# Fitting a nanobody to an HI0074 family protein

How can a binder cover hydrocarbon and aromatic side chains without stranding the charged and polar groups among them? That is the problem on this mostly helical face of an HI0074 family nucleotidyltransferase substrate-binding protein from unclassified Candidatus Dependentiae. All structures and binding outcomes here are computed, not measured.

Target sequence, possibly a single domain: MERLNQKLASAQKALMRFEEALVKMEAQGEISDYELIRDSVIQRFEFTYEMTWRLLRLFLEKVKLVSLDQLTSPRQIFRVAAQVNILSSADLKIVSDIIEDRNKTTHTYDEEVAEEIAHKLRLYADFMKSIIEQTFLSYYYILRYDSVCAKSAHPEYFFEEKMYRGRIAVNNFW

Starting nanobody: DVQLVESGGGLVQPGGSLRLSCAASESILGGQAMAWYRQGPGEQRELVAVILSRGITVYADSVKGRFTISRDNAKNMVYLLMSNLRPEDTAVYYCNRLLDTPWGQGTQVTVSS

The two are predicted to dock like this:
């Protein structure tokens, strides 16, 4: 089983690399370097988007116990994530824009398409950051609540689970 | 690569206060979730405090109400204000981006009666 902490760390790392490239693209550099940097940023957007919805899918399945048959596409995954308050229903407009532009990245050989996407990437990065951080926050509070309840009620009954959840909360932030 | 340097540790009596500082080599710190961790003798590293990119803060139960994480984005600094310190707070304290590696050298805090 893939651990949620590993997915959180992977999504965070993808986002950090995406933001590093964004900073370079946003700094007014040489023209020839700009197009190379832009295309790299678009590729990092693709990876970050994939890591974000895969993180959400795992969280929804394993923590919120949502059936996998409700989590069959990125659009469905984000819709269910709104139902569990990882994002708001108003945010579903941004989600639609992200999904549309992710699909257009197969056409970034077209300069006009690449530039249209590039202008929105800061907004998309900020949004995916909020998703990743909200998922971390939601997961962290669930683990703390379970740990407190286990200690209070049945220490021996939850000993092995406390050891595993302790590693998840403390050891497995990676 | 962003480098993070922790400072401000020291020897303090129980009930005392310290402010730890985390200096970043680059300005990207302000857009990232930051955390303080600690590792006591023979213990696993544990999360102490988190400040998310939008300013929400989260604390371990053992330090809630006594520790305050904050940041100054203009200075690329993250702080941990520790109040009412106890012997069990003795540890090496580390600053990092949330869930990131590798770790710096940290700063030693010793609370001794």
């Amino acid at each position: 089983m893939e651990r949620l902490n590993q997915k959180l760390a992977s999504a965070q790392k993808a986002l950090m690399r995406f933001e590093e490239a964004l900073v370079k693209m946003e700094a007014q550099g040489e023209i020839s370097d700009y197009e190379l940097i832009r295309d790299s940023v678009i590729q990092r957007f693709e990876f970050t988007y994939e890591m974000t919805w895969r993180l959400l899918r795992l969280f929804l399945e394993k923590v919120k116990l949502v059936s996998l048959d409700q989590l069959t596409s990125p659009r469905q995954i984000f819709r269910v994530a709104a139902q569990v308050n990882i994002l708001s229903s108003a945010d579903l407009k941004i989600v639609s824009d992200i999904i549309e532009d992710r699909n257009k990245t197969t056409h970034t050989y077209d300069e006009e398409v690449a530039e249209e996407i590039a202008h929105k990437l800061r907004l998309y990065a900020d949004f995916m950051k909020s998703i990743i951080e909200q998922t971390f926050l939601s997961y962290y509070y669930i683990l703390r609540y379970d740990s407190v309840c286990a200690k209070s009620a049945h220490p021996e009954y939850f000993f092995e689970e406390k050891m595993y959840r302790g590693r998840i909360a403390v050891n497995n932030f990676w | 690569d962003v480098q993070l340097v922790e400072s401000g540790g020291g020897l303090v009596q129980p009930g005392g206060s310290l402010r730890l500082s985390c200096a970043a080599s680059e300005s990207i710190l302000g857009g990232q979730a930051m955390a303080w961790y600690r590792q006591g003798p023979g213990e696993q590293r544990e999360l102490v405090a988190v400040i998310l990119s939008r300013g929400i803060t989260v604390y371990a139960d053992s330090v809630k109400g006594r520790f305050t994480i904050s940041r100054d984005n203009a200075k690329n600094m993250v702080y941990l204000l520790m109040s009412n310190l106890r012997p069990e707070d003795t540890a090496v304290y580390y600053c990092n981006r949330l869930l990131d590696t590798p770790w710096g050298q940290g700063t030693q805090v010793t609370v001794s009666s």

Residues are numbered sequentially along each chain, not by an antibody scheme. Changes are made in the binder, and each variant is compared with the reference, the best design so far.

## 1. L99V

Leu99 in CDR3 packs against the target's Leu8, Ala9 and Phe173. How does valine compare?

Result: Predicted affinity decreases sharply, and the reference stands. No reliable pose emerges. Valine is also hydrophobic, but probably too short to reach this patch.

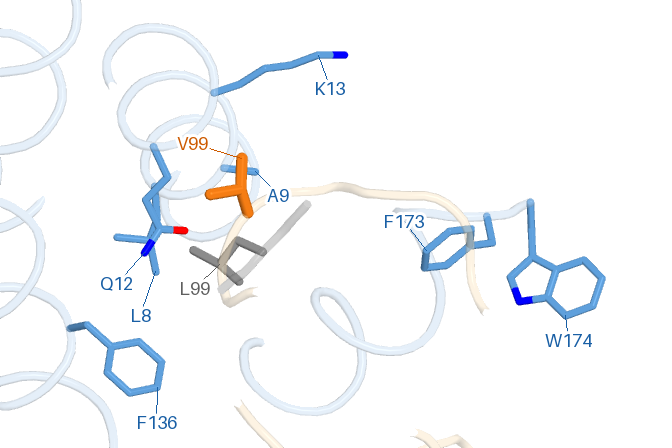
L99V near target Leu8, Ala9 and Phe173, with the old side chain gray, the new one orange and target residues blue. Each close-up shows one of several predicted models, with close polar atoms joined by dashes; only those that persist from model to model count as bonds in the text.

## 2. R97K

Arg97 in CDR3 lies against target Met16. What happens with lysine?

Result: The change is predicted to impair binding and is dropped. The complex cannot be placed with confidence. Since the charge is preserved, arginine's length or flat guanidinium group may matter.

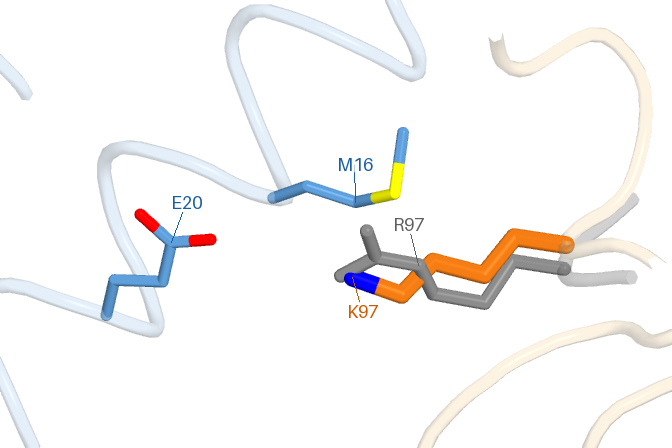
R97K beside target Met16 and Glu20.

## 3. L99F

What if Leu99, resting on target Leu8, Ala9 and Phe173, becomes phenylalanine?

Result: This is predicted to improve binding, and the variant becomes the reference. In a shifted pose, Phe99 meets target Leu8, Ala9, Gln12 and Phe136, while binder Leu52 also reaches Phe136. The ring plausibly fills the space between target helices more fully.

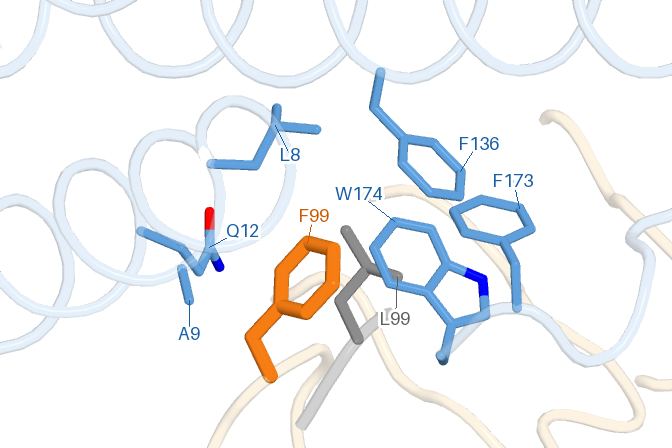
L99F among target Leu8, Ala9, Gln12 and Phe136.

## 4. G31D

Gly31 in CDR1 hydrogen-bonds through its backbone to target Lys129. What does aspartate do here?

Result: Predicted affinity is essentially unchanged, so glycine stays. The pose moves, but the backbone bond persists. No salt bridge appears, suggesting that the added charge goes unused.

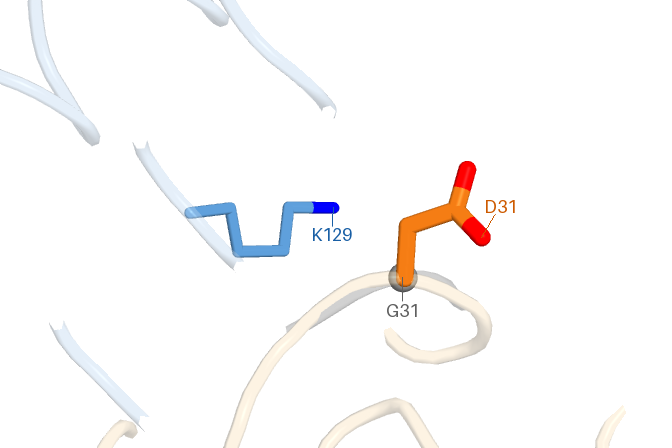
G31D next to target Lys129.

## 5. D100L

Asp100 in CDR3 sits against target Met16. How does leucine fare?

Result: The change is predicted to boost binding and joins the reference. The pose adjusts, and Leu100 touches target Gln12, Lys13 and Met16. Methionine and the hydrocarbon stems of the other two likely suit a nonpolar neighbor better than a carboxylate.

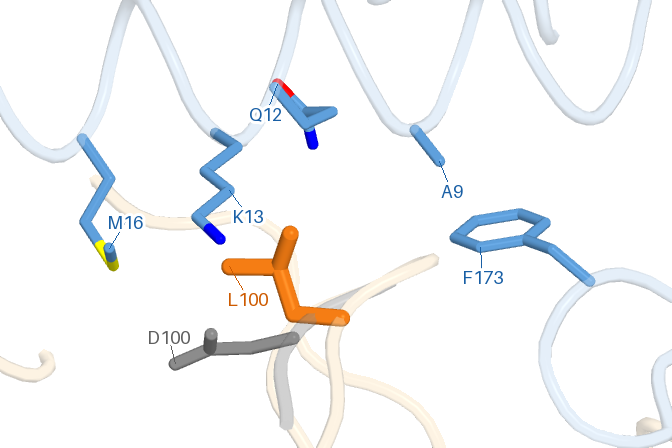
D100L with target Gln12, Lys13 and Met16.

## 6. R97Q

Arg97 still contacts target Met16. What follows when it becomes glutamine?

Result: The change is computed to be unfavorable and is set aside. Gln97 still touches Met16 in an altered pose, so that contact alone does not explain the preference for arginine.

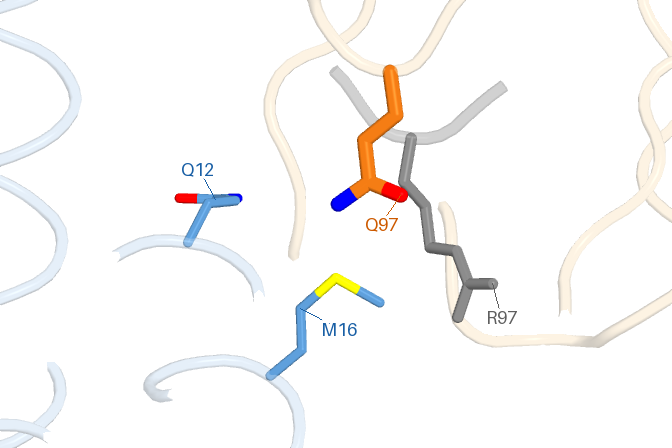
R97Q near target Gln12 and Met16.

## 7. R97N

How does asparagine perform in place of Arg97, the neighbor of target Met16?

Result: It is predicted to diminish binding greatly, and arginine remains. No dependable pose is found. The shortest replacement does worst, consistent with a need for reach as well as arginine's particular end group.

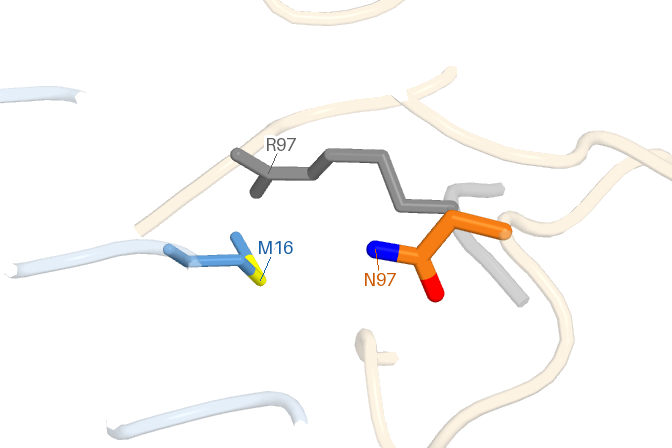
R97N beside target Met16.

## 8. A33K

Ala33 in CDR1 only grazes target Gln12 and Glu133. What is the effect of lysine?

Result: The change is computed to be strongly unfavorable and is discarded. The binder has no convincing placement. Despite the nearby glutamate, partly burying a charge here may cost more than pairing could repay.

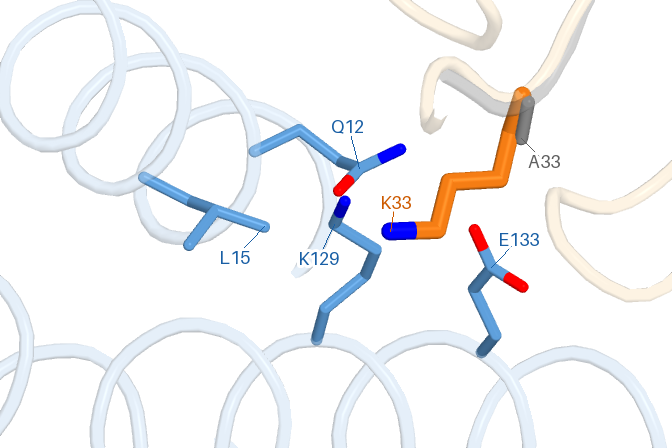
A33K laid onto the earlier design's pose, near target Gln12, Lys129 and Glu133.

## 9. F99A

In the current reference, Phe99 contacts target Leu8, Ala9, Phe136 and Phe173. What does alanine give?

Result: Predicted affinity decreases steeply, so phenylalanine is kept. As with valine, the pose is uncertain. The series suggests that this patch needs substantial hydrophobic bulk.

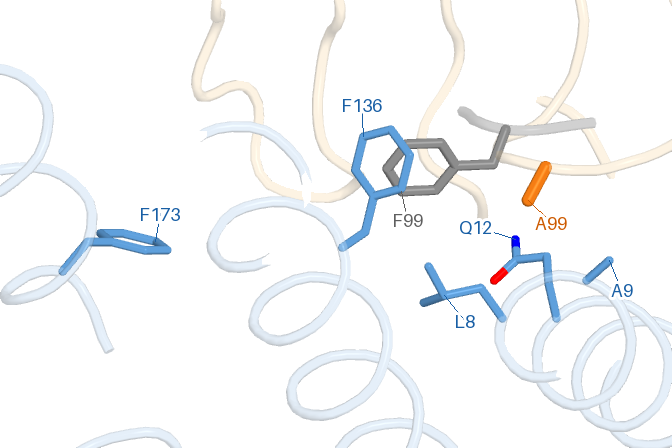
F99A among target Leu8, Ala9, Phe136 and Phe173.

## 10. A33M, R54K and I56T

Ala33 brushes target Gln12 and Glu133. In CDR2, Arg54 hydrogen-bonds to target Gln134, and Ile56 rests on target Leu137. How do methionine, lysine and threonine, respectively, fare together?

Result: Predicted affinity increases, and all three enter the reference. Met33 packs against target Gln12, Glu133 and Phe136. Lys54 lacks the Gln134 bond and only skims Glu133, while Thr56 keeps the Leu137 contact.

Elsewhere, binder Leu98 gains a backbone hydrogen bond to target Gln12, binder Gln44 bonds to and packs against target Asn171, and binder Leu100 leaves Gln12. Uncharged methionine may fill space that alanine leaves empty, but this variant cannot separate the three contributions.

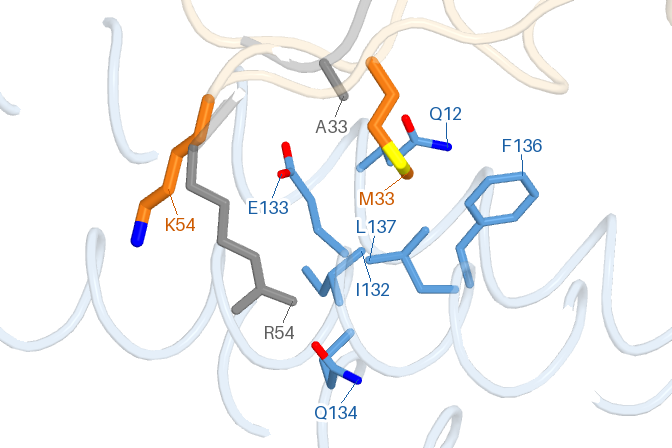
A33M and R54K with target Gln12, Glu133, Gln134 and Phe136.

## 11. L98H

Leu98 in CDR3 packs against target Phe136 and bonds through its backbone to target Gln12. What happens with histidine?

Result: The change is predicted to impair binding severely and is not kept. His98 touches target Leu8, Gln12 and Phe136 and hydrogen-bonds to Gln12. Binder Leu47 gains target Tyr140, but binder Met33, Leu52 and Gln44 lose their Gln12 packing, Phe136 packing and Asn171 bond, respectively. A polar ring may fit this hydrophobic spot poorly and disturb its neighbors.

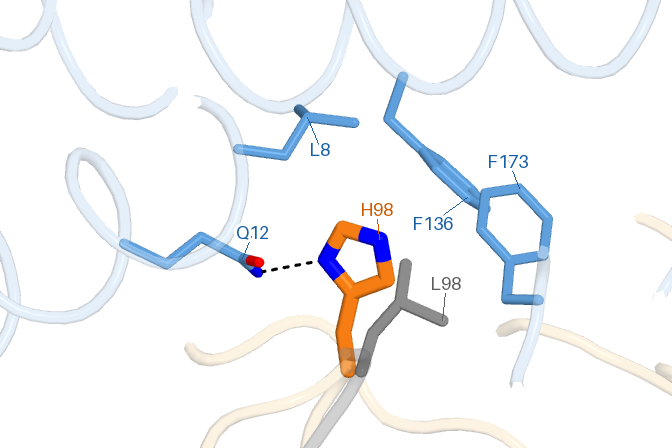
L98H near target Leu8, Gln12 and Phe136.

## 12. T101E

Thr101 in CDR3 now has no persistent target contact. How does glutamate compare?

Result: The change is computed to be about neutral, and threonine stays. Glu101 finds no steady partner either. The pose shifts, and binder Tyr37 and Gln44 lose target Val170 and Asn171, suggesting that these framework contacts contribute little.

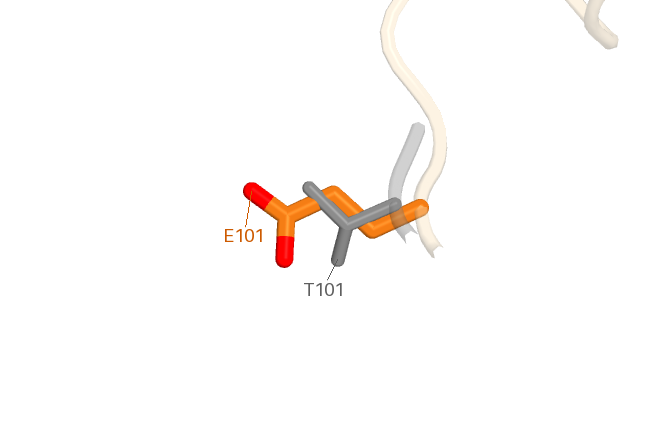
T101E, with no target residue close enough to draw.

## 13. I28T

Ile28 in CDR1 makes no lasting contact with the target. What does threonine do?

Result: It is predicted to improve binding, giving a new reference. Thr28 makes no stable contact either, and binder Gln44 stops packing against target Asn171. The contacts do not explain the gain, though an effect on loop shape is possible.

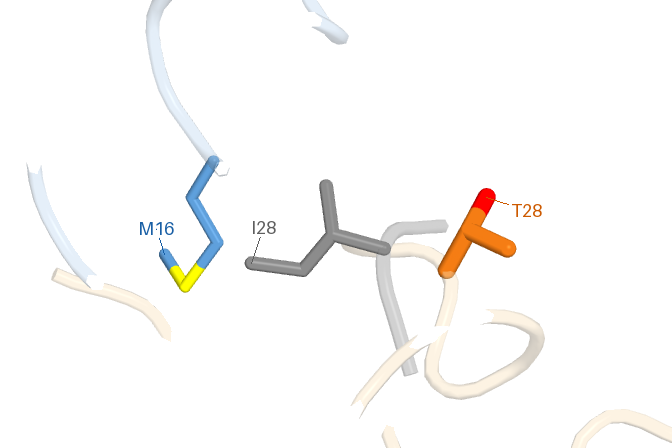
I28T with target Met16.

## 14. M33A

Met33 packs against target Gln12, Glu133 and Phe136. What follows a return to alanine?

Result: The change is predicted to diminish binding, so methionine is retained. Ala33 scarcely reaches Gln12 and Glu133, and the pose moves. Binder Gln32 and Arg97 lose target Met16, and binder Leu98 loses its bond to Gln12. New contacts from binder Arg45 to target Val170, and from binder Leu47 and Val58 to Phe136, do not compensate. This isolates a benefit of methionine, probably from filling space without adding charge.

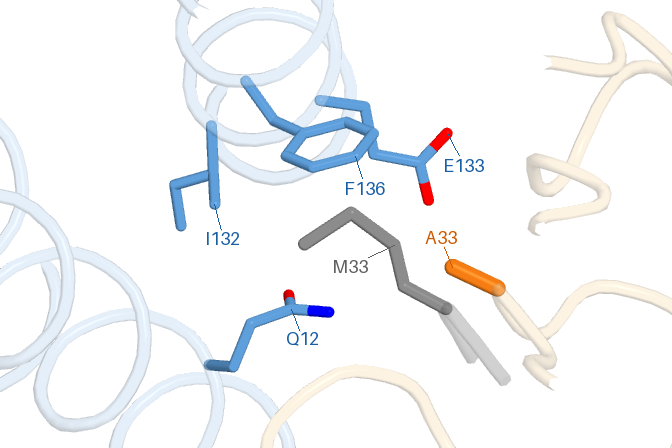
M33A among target Gln12, Glu133 and Phe136.

## 15. S53N

Ser53 in CDR2 hydrogen-bonds to target Glu133 through both backbone and side chain. How does asparagine fare?

Result: Predicted affinity decreases greatly, and serine stays. In a shifted pose, Asn53 keeps only the backbone bond and leans on target Lys129, while binder Leu100 loses target Lys13. Serine's short hydroxyl group seems better placed to meet the carboxylate.

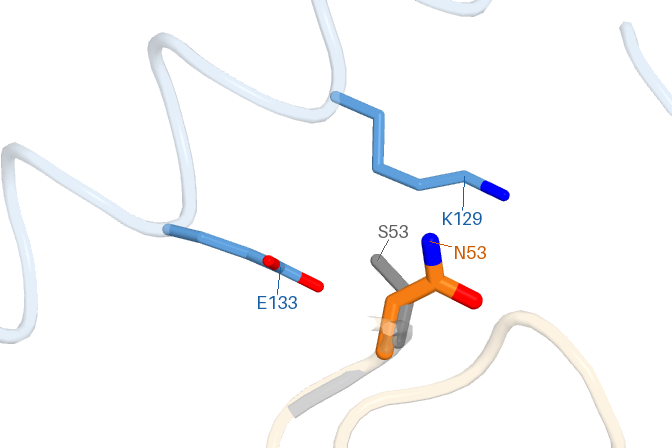
S53N beside target Lys129 and Glu133.

## The overall best design

Variant 13 is the best, carrying I28T, A33M, R54K, I56T, L99F and D100L. It is predicted to bind far better than the starting nanobody, and its interface is modelled with confidence.

Final sequence: DVQLVESGGGLVQPGGSLRLSCAASESTLGGQMMAWYRQGPGEQRELVAVILSKGTTVYADSVKGRFTISRDNAKNMVYLLMSNLRPEDTAVYYCNRLFLTPWGQGTQVTVSS

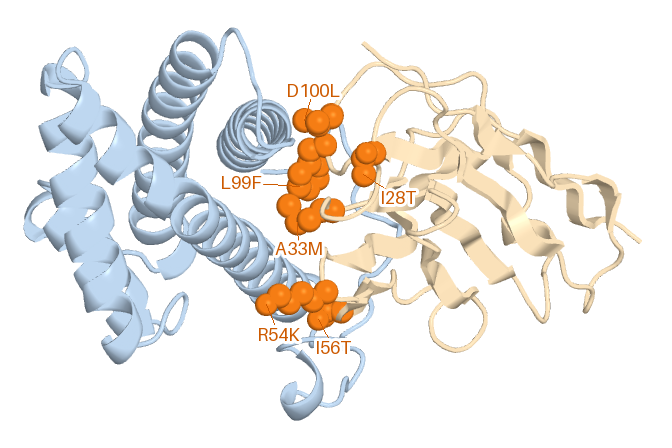
The final complex, with the target pale blue, the binder pale orange and side chains that differ from the start shown as orange spheres.

## What this target wants

The predictions favor hydrophobic coverage of target Phe136 by binder Met33, Val50, Leu52, Leu98 and Phe99. Position 99, which finally also meets target Asn5 and Leu8, does best with a large aromatic ring. Position 33 prefers a long, uncharged side chain, and position 98 prefers leucine to histidine. At position 100, which ends up against target Ala9 and Lys13, leucine is favored over aspartate.

Around this core, the predictions favor binder Ser53 for its paired bonds to target Glu133, and binder Arg97 beside target Met16. Threonine is preferred at binder position 28, for unclear reasons. Binder Gly31 bonds to target Lys129, and binder Asp61 forms a salt bridge with target Arg144, although that bridge's value is untested.

The changes to avoid, by these predictions, are small residues at binder position 99, lysine or alanine at 33, histidine at 98, asparagine at 53, and lysine, glutamine or asparagine at 97. Acidic side chains at 31 or 101 bring no computed gain.